Client: My target is a bacterial DNA-binding protein of the MmcQ/YjbR family, or possibly one domain of it.

Target sequence: MDGDQVRNWLRGQPGASETTPFGPDALVYKVGGKMFAVTPLDGSTVTLKCDPGWASVLRAQHSQITPGYHTNKRHWNTVRIDAALPSDLVLEMLEHSYTLVVDSLSRPARSRLRSSS

Starting nanobody: QVQLVESGGGLVQAGDSLRLSCAASGRASRNSIMGWFRQALGKEREFVAVITQMRGSTYYTDSVKGRFTISRDNAKNTVYLQMNSLKPEDTAVYYCARSNYYGSDDDDGLTAKYYWGQGTQVTVSS

Backbone model:
Amino acid sequence: MDGDQVRNWLRGQPGASETTPFGPDALVYKVGGKMFAVTPLDGSTVTLKCDPGWASVLRAQHSQITPGYHTNKRHWNTVRIDAALPSDLVLEMLEHSYTLVVDSLSRPARSRLRSSS
Amino acid sequence: QVQLVESGGGLVQAGDSLRLSCAASGRASRNSIMGWFRQALGKEREFVAVITQMRGSTYYTDSVKGRFTISRDNAKNTVYLQMNSLKPEDTAVYYCARSNYYGSDDDDGLTAKYYWGQGTQVTVSS
Repeated sequence: MDGDQVRNWLRGQPGASETTPFGPDALVYKVGGKMFAVTPLDGSTVTLKCDPGWASVLRAQHSQITPGYHTNKRHWNTVRIDAALPSDLVLEMLEHSYTLVVDSLSRPARSRLRSSS
Repeated sequence: QVQLVESGGGLVQAGDSLRLSCAASGRASRNSIMGWFRQALGKEREFVAVITQMRGSTYYTDSVKGRFTISRDNAKNTVYLQMNSLKPEDTAVYYCARSNYYGSDDDDGLTAKYYWGQGTQVTVSS
């Protein structure tokens, strides 16, 4: 996946919002008021929430995956978007981050996401 | 309240195969990570193989790549580790583990809990 595909995927998630709270160079994606992704405007990386055990495994297996820059490094990975990472891996990390955050929302907040059509 | 029950360990000779099973009780989160870890005598616990619930992606520590295969049977809520071409260096207690997640309103908004089995001994003699 390239940076444009990553941003399109993030924007397309139910309840997703995109803001620039850290200035114009970084896009922050939230669902239910909670952050699930951060990406620079140039699409060179994406920072995603991740299971701490899986995060450790991913970092050991892929040099493109490093501790998250902005947040708790144990729960976040920064992923360099280049042609060497399999698109299925990047997609799974995107889905994992979004669903981890959605599953952390209160039941009323989750219900509002499912009824938004 | 997730309970994990390992089976399939034993004493074998170098070059033999074993298949470990891990039956889990309780519902898995769609984000669950499940896998096998091992601890040899006098060493720290190390990751062996992991499989994701969401897409079934698999990951292996370098020393077992090409020899071990992790798989799952979602209908039985069971994860397997097929261990081929066993070496004396593979001797360890093998633990099954699974993550589950609970919602939290603190900074990260998610609490991960890891559930561990009792362990099953694998001994590979030369």

Where does the nanobody sit?

Consultant: Mostly on target helices, around W54 to Q61 and D88 to S104, plus the loop residue D51 and the strand residue K49. All three CDRs take part. Numbering runs sequentially along each chain, not by an antibody scheme. The structures, and every verdict on whether binding rises, falls or holds, are computed rather than measured. Each step mutates the reference, meaning the best design so far.

Client: What do M54Y and S99N do to the starting design?

Consultant: They are predicted to be severely damaging. In the reference, CDR2's M54 lies against the target's E95, H96 and T99, and CDR3's S99 hydrogen-bonds to its D51. The mutant has no reliable placement. Both replacements are larger, so crowding is plausible, but either could be responsible.

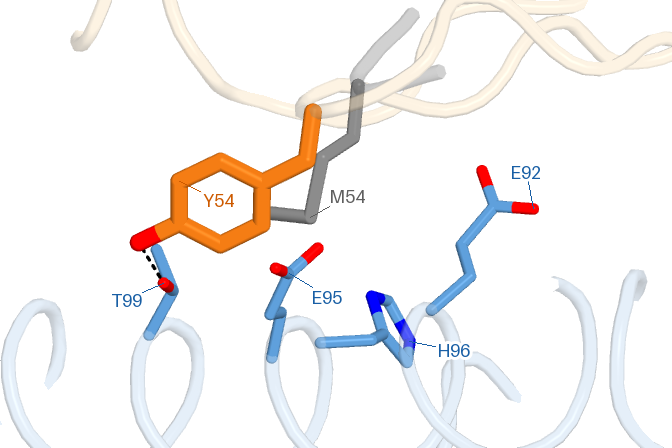
M54Y near the target's E92, E95, H96 and T99, with the old side chain gray, the new one orange and target residues blue. The close-ups each come from a single predicted structure, whose polar contacts are dashed; the text goes by what most predictions agree on, which may be fewer bonds.

Client: What about S57P with G103T?

Consultant: The modelled interface deteriorates sharply, leaving no dependable complex. Proline lacks the hydroxyl through which CDR2's S57 bonds to the target's E92, and it constrains the backbone. CDR3's G103 has no lasting contact to lose, though its flexibility might matter. Neither mutation is kept.

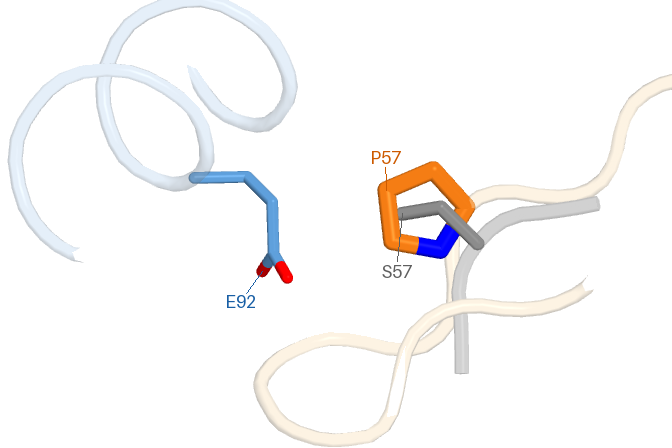
S57P beside the target's E92.

Client: And N31L, in CDR1?

Consultant: It comes out far behind in the prediction. N31 hydrogen-bonds to the target's H96, T99 and D103 and touches L100. Leucine's side chain cannot make those bonds, which may be costly in this particular background, but there is no trustworthy arrangement to inspect. The starting design remains the reference.

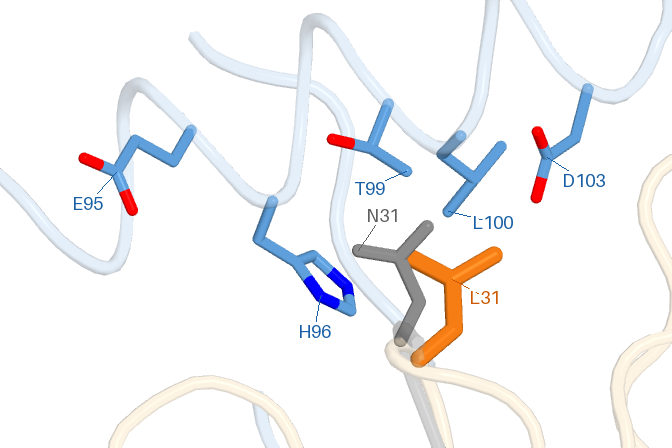
N31L among the target's E95, H96, T99, L100 and D103.

Client: How do G103K and T111I fare in CDR3?

Consultant: The pair is predicted to be beneficial and becomes the reference. Where glycine made no stable contact, K103 reaches the target's S104 and hydrogen-bonds to the backbone of L105, despite the like charge of the target's R110 nearby. Binder position 111 stays unengaged. The lysine offers the visible explanation, although this step cannot separate the two.

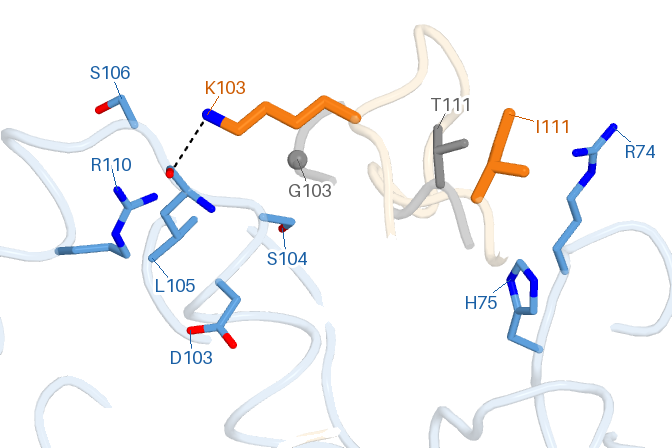
G103K and T111I, with target residues including S104, L105, S106 and R110.

Client: Next, S99F and Y114M.

Consultant: These are predicted to weaken binding greatly and are dropped. CDR3's S99 and Y114 both hydrogen-bond to the target's D51, and Y114 also bonds to the G53 backbone. No credible complex emerges, perhaps because neither replacement can donate a side-chain hydrogen bond to the aspartate.

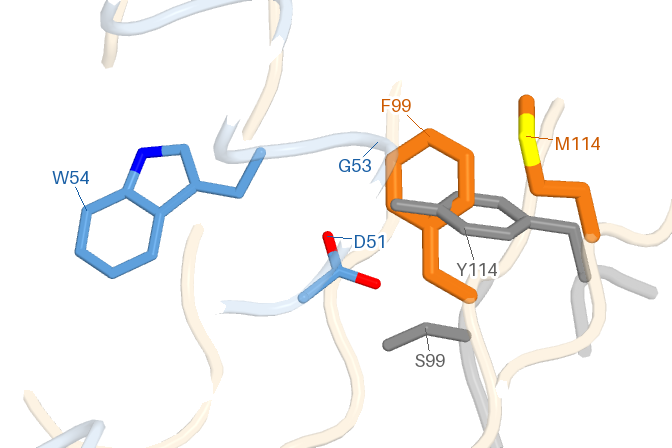
S99F and Y114M near the target's D51, G53 and W54.

Client: What happens with I33V and K103S?

Consultant: The design falls well behind in the prediction. In CDR1, V33 still meets the target's D51 and W54, as isoleucine does. S103, however, only grazes the target's S104 and loses the L105 bond. Elsewhere, the binder's R55 loses its backbone hydrogen bond with E92, while its D108 gains a bond to N72. Shorter reach at 103 may contribute, but so may the smaller valine. The reference stands.

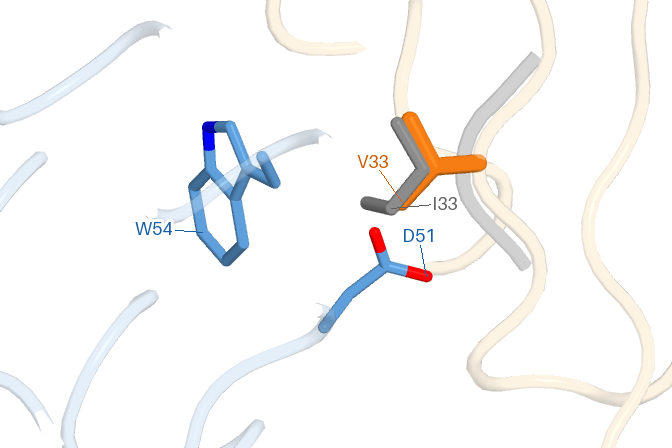
I33V against the target's D51 and W54.

Client: And T52Y together with Y101K?

Consultant: Strongly deleterious, by the prediction, with the nanobody's position left uncertain. CDR2's T52 nestles against the target's W54 and hydrogen-bonds to E92. CDR3's Y101 bonds to the target's D51 and leans on L100. Tyrosine may overfill the first spot, and lysine, though opposite in charge to D51, lacks the ring at the second. Both are discarded.

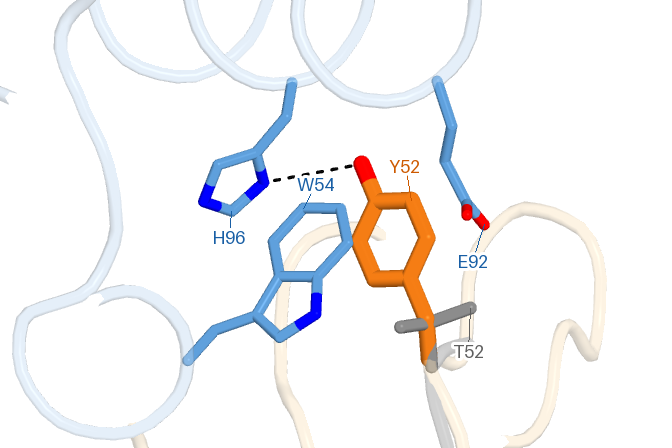
T52Y near the target's W54, E92 and H96.

Client: What about R55H and S57T in CDR2?

Consultant: The modelled interface deteriorates markedly, so the reference stays. R55 touches the target's L91 and E92, makes a backbone hydrogen bond with E92 and forms a salt bridge with E95. H55 still touches E92 and hydrogen-bonds to E95, but loses L91 and the backbone bond. T57 keeps serine's bond to E92. The binder's N31 and M54 also lose contact with D103 and H96, respectively. Histidine may cover too little of the helix, though threonine could share the blame.

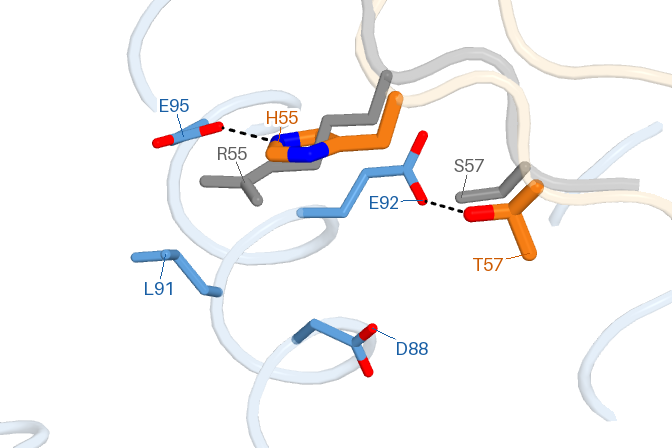
R55H and S57T by the target's D88, L91, E92 and E95.

Client: And R55Y?

Consultant: That is predicted to be advantageous, and it joins the reference. Y55 retains the contacts with the target's L91 and E92, backbone bond included, and replaces the salt bridge with a hydrogen bond and close packing at E95. The binder's Y59 gains a bond to W54, while its M54 slips off T99. Positive charge appears dispensable here when a broad ring covers the helix and supplies a polar tip.

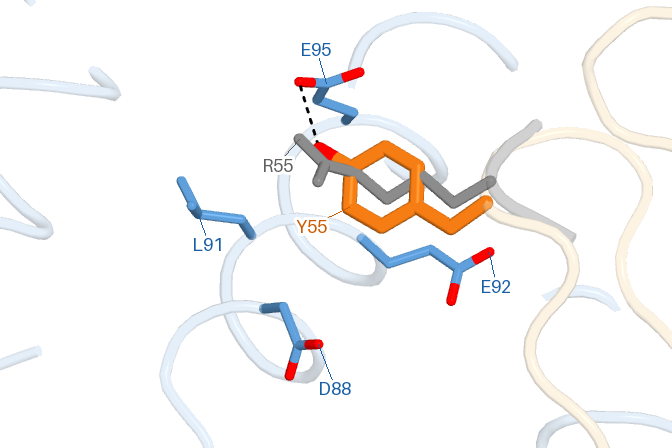
R55Y by the target's D88, L91, E92 and E95.

Client: How do Y59H and Y114I compare?

Consultant: They are predicted to be highly damaging and are not retained. CDR2's Y59 bonds to the target's W54 and spreads across V57, L58 and Q61, while Y114 bonds to D51 and the G53 backbone. Histidine offers less surface for that largely hydrophobic patch, and isoleucine has no hydroxyl. Either could explain why no convincing complex forms in the model.

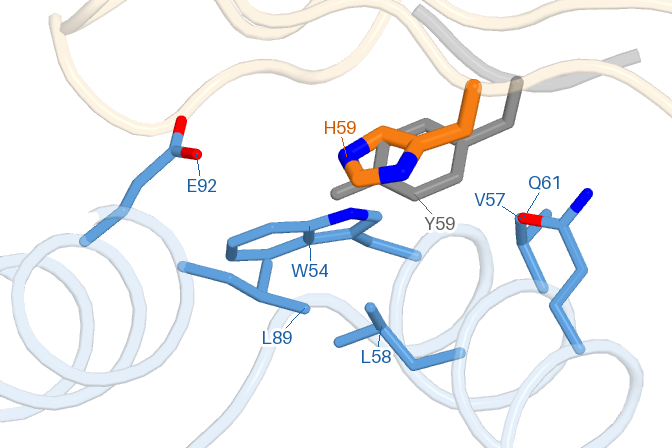
Y59H with target residues including W54, V57, L58 and Q61.

Client: What does the binder's S104D do?

Consultant: It is predicted to be neutral. Neither serine nor aspartate at this CDR3 position holds a contact with the target, so the added charge presumably has little to act on. The reference keeps serine.

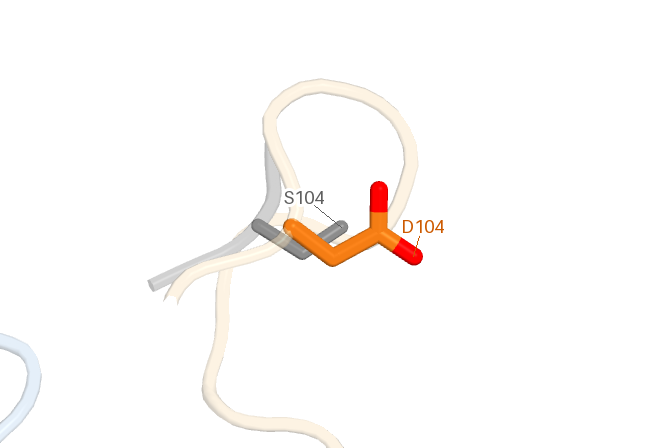
S104D, with no target residue close enough to be drawn.

Client: And S99L with Y101F?

Consultant: The prediction puts this pair far behind, without a reliable docking arrangement, and the reference is unchanged. Both mutations remove a hydroxyl that bonds to the target's D51. Phenylalanine preserves the ring, so lost hydrogen bonding is an appealing explanation, but leucine's bulk is another.

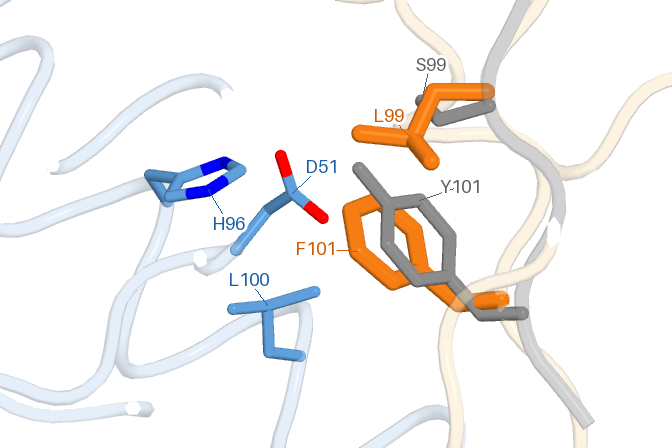
Y101F and S99L near the target's D51, H96 and L100.

Client: What about N31L combined with G109E?

Consultant: The modelled interface improves, and both mutations enter the reference. L31 gives up asparagine's hydrogen bonds but still rests against the target's H96, T99 and L100. CDR3's E109 merely brushes the target's K49 and S104, much as glycine brushed K34 and S104. The binder's R30 leaves T99 and gains a salt bridge with E95, while its K103 and D108 gain backbone hydrogen bonds with the target's S104 and K34, respectively.

Client: Yet N31L alone comes out far behind earlier.

Consultant: Yes, in the starting design. This version also carries G103K, T111I and R55Y, so G109E cannot simply take the credit. Leucine's effect seems to depend on its background, and the contacts do not settle why.

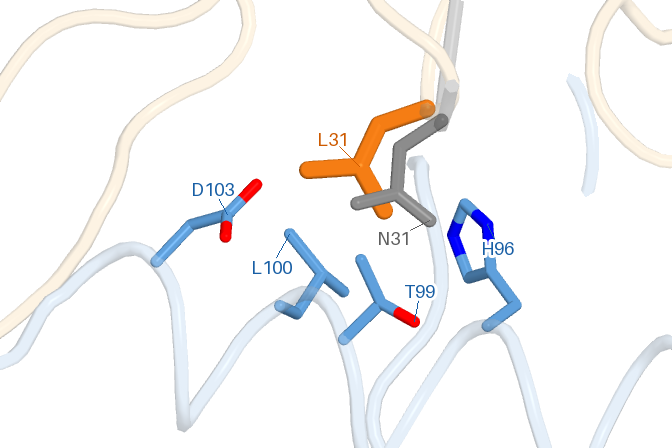
N31L against the target's H96, T99, L100 and D103.

Client: How about L31F and L110Q?

Consultant: They are predicted to weaken binding drastically and are set aside. The two binder leucines both touch the target's L100, with L31 also on H96 and T99, and CDR3's L110 on D103 and S104. Phenylalanine may be too bulky or glutamine too polar, but the placement is too uncertain to tell.

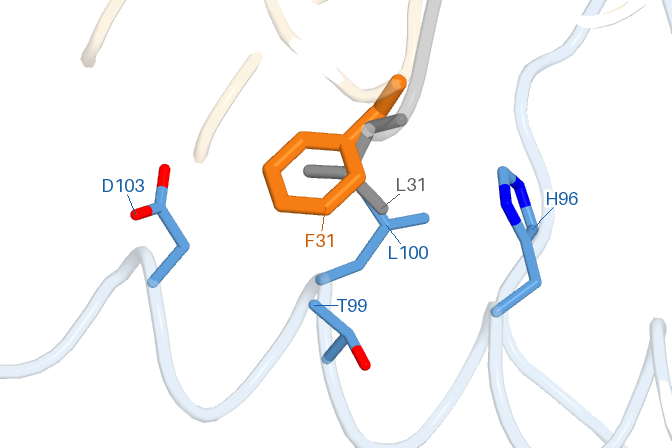
L31F near the target's H96, T99, L100 and D103.

Client: And S57P paired with Y101N?

Consultant: Again the modelled interface deteriorates badly, with no dependable structure, and neither is kept. Proline removes the hydroxyl bonding to the target's E92. Asparagine is polar, but probably too short to reproduce tyrosine's contacts with both D51 and L100. Neither mutation is tested alone.

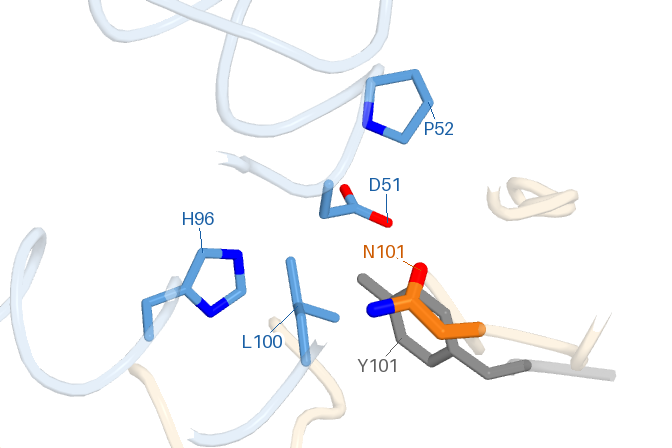
Y101N near the target's D51, P52, H96 and L100.

Client: What does S57Y do?

Consultant: It is predicted to be very deleterious, so serine stays. Tyrosine has a hydroxyl too, but carries it much farther from the backbone. With no credible complex to examine, I infer that the bond to the target's E92 calls for a short side chain.

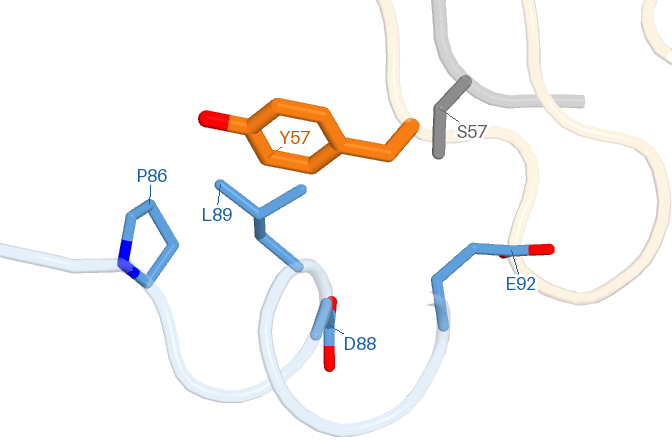
S57Y near the target's P86, D88, L89 and E92.

Client: And T52Y by itself?

Consultant: It trails the reference by a wide margin in the prediction and is dropped. The nanobody again lacks a settled position, this time without Y101K. Threonine fits against the target's W54 while bonding to E92, and there is probably no room for a ring.

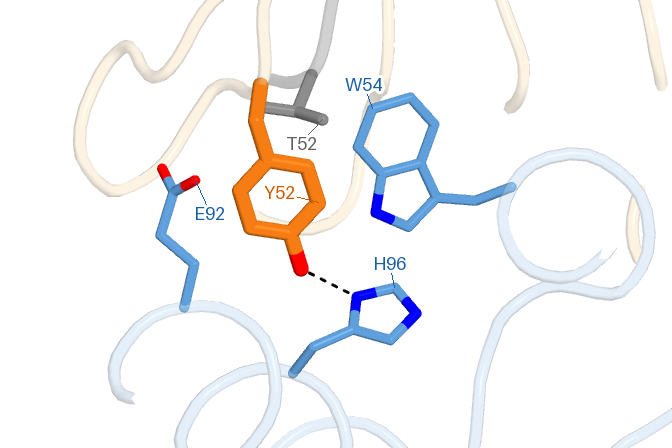
T52Y beside the target's W54, E92 and H96.

Client: What about L110S?

Consultant: That is predicted to be damaging, though less dramatically. Leucine sits snugly on the target's L100, D103 and S104, whereas serine only skims them and K49. The binder's L31 also loses H96, and its D108 loses the K34 bond. Leucine's nonpolar bulk seems to steady this region, so it stays.

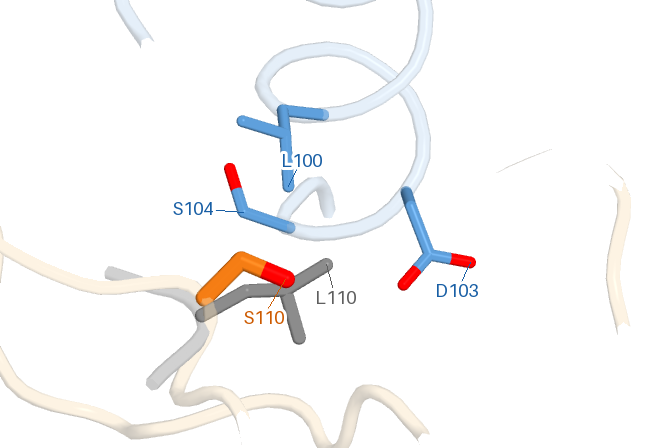
L110S near the target's L100, D103 and S104.

Client: Which design is best overall?

Consultant: The one carrying N31L, R55Y, G103K, G109E and T111I. It comes out far ahead of the start in the prediction, with a confidently modelled interface.

Final sequence: QVQLVESGGGLVQAGDSLRLSCAASGRASRLSIMGWFRQALGKEREFVAVITQMYGSTYYTDSVKGRFTISRDNAKNTVYLQMNSLKPEDTAVYYCARSNYYKSDDDDELIAKYYWGQGTQVTVSS

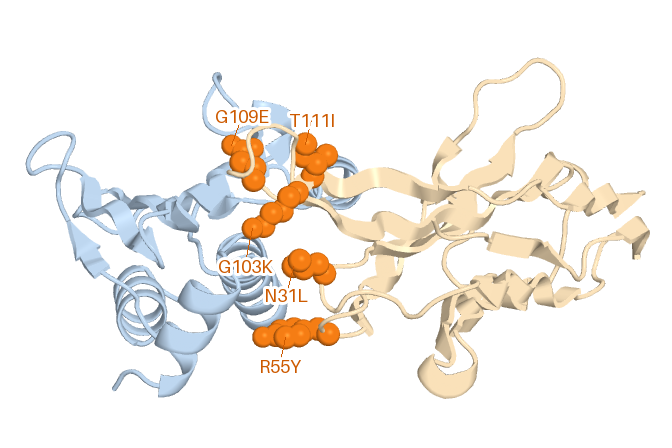
The final complex, with the target pale blue, the binder pale orange and side chains differing from the start as orange spheres.

Client: So what does this target want from a binder?

Consultant: The predictions favor hydroxyl groups around two target acids: binder S99, Y101 and Y114 at D51, and the compact T52 and S57 at E92. They favor tyrosine at binder position 55, covering the target's L91 to E95, and retain it at 59, across W54, V57 and L58. Around the target's L100 they favor leucine at binder position 110 and, in a suitable background, at 31. A long hydrogen-bond donor at binder position 103 appears useful for reaching the target's backbone at S104 and L105.

They argue against large rings at binder positions 52 and 57 and against shrinking 110 to serine. Disturbing the hydroxyls around the target's D51 also looks unwise, although that evidence comes entirely from paired mutations.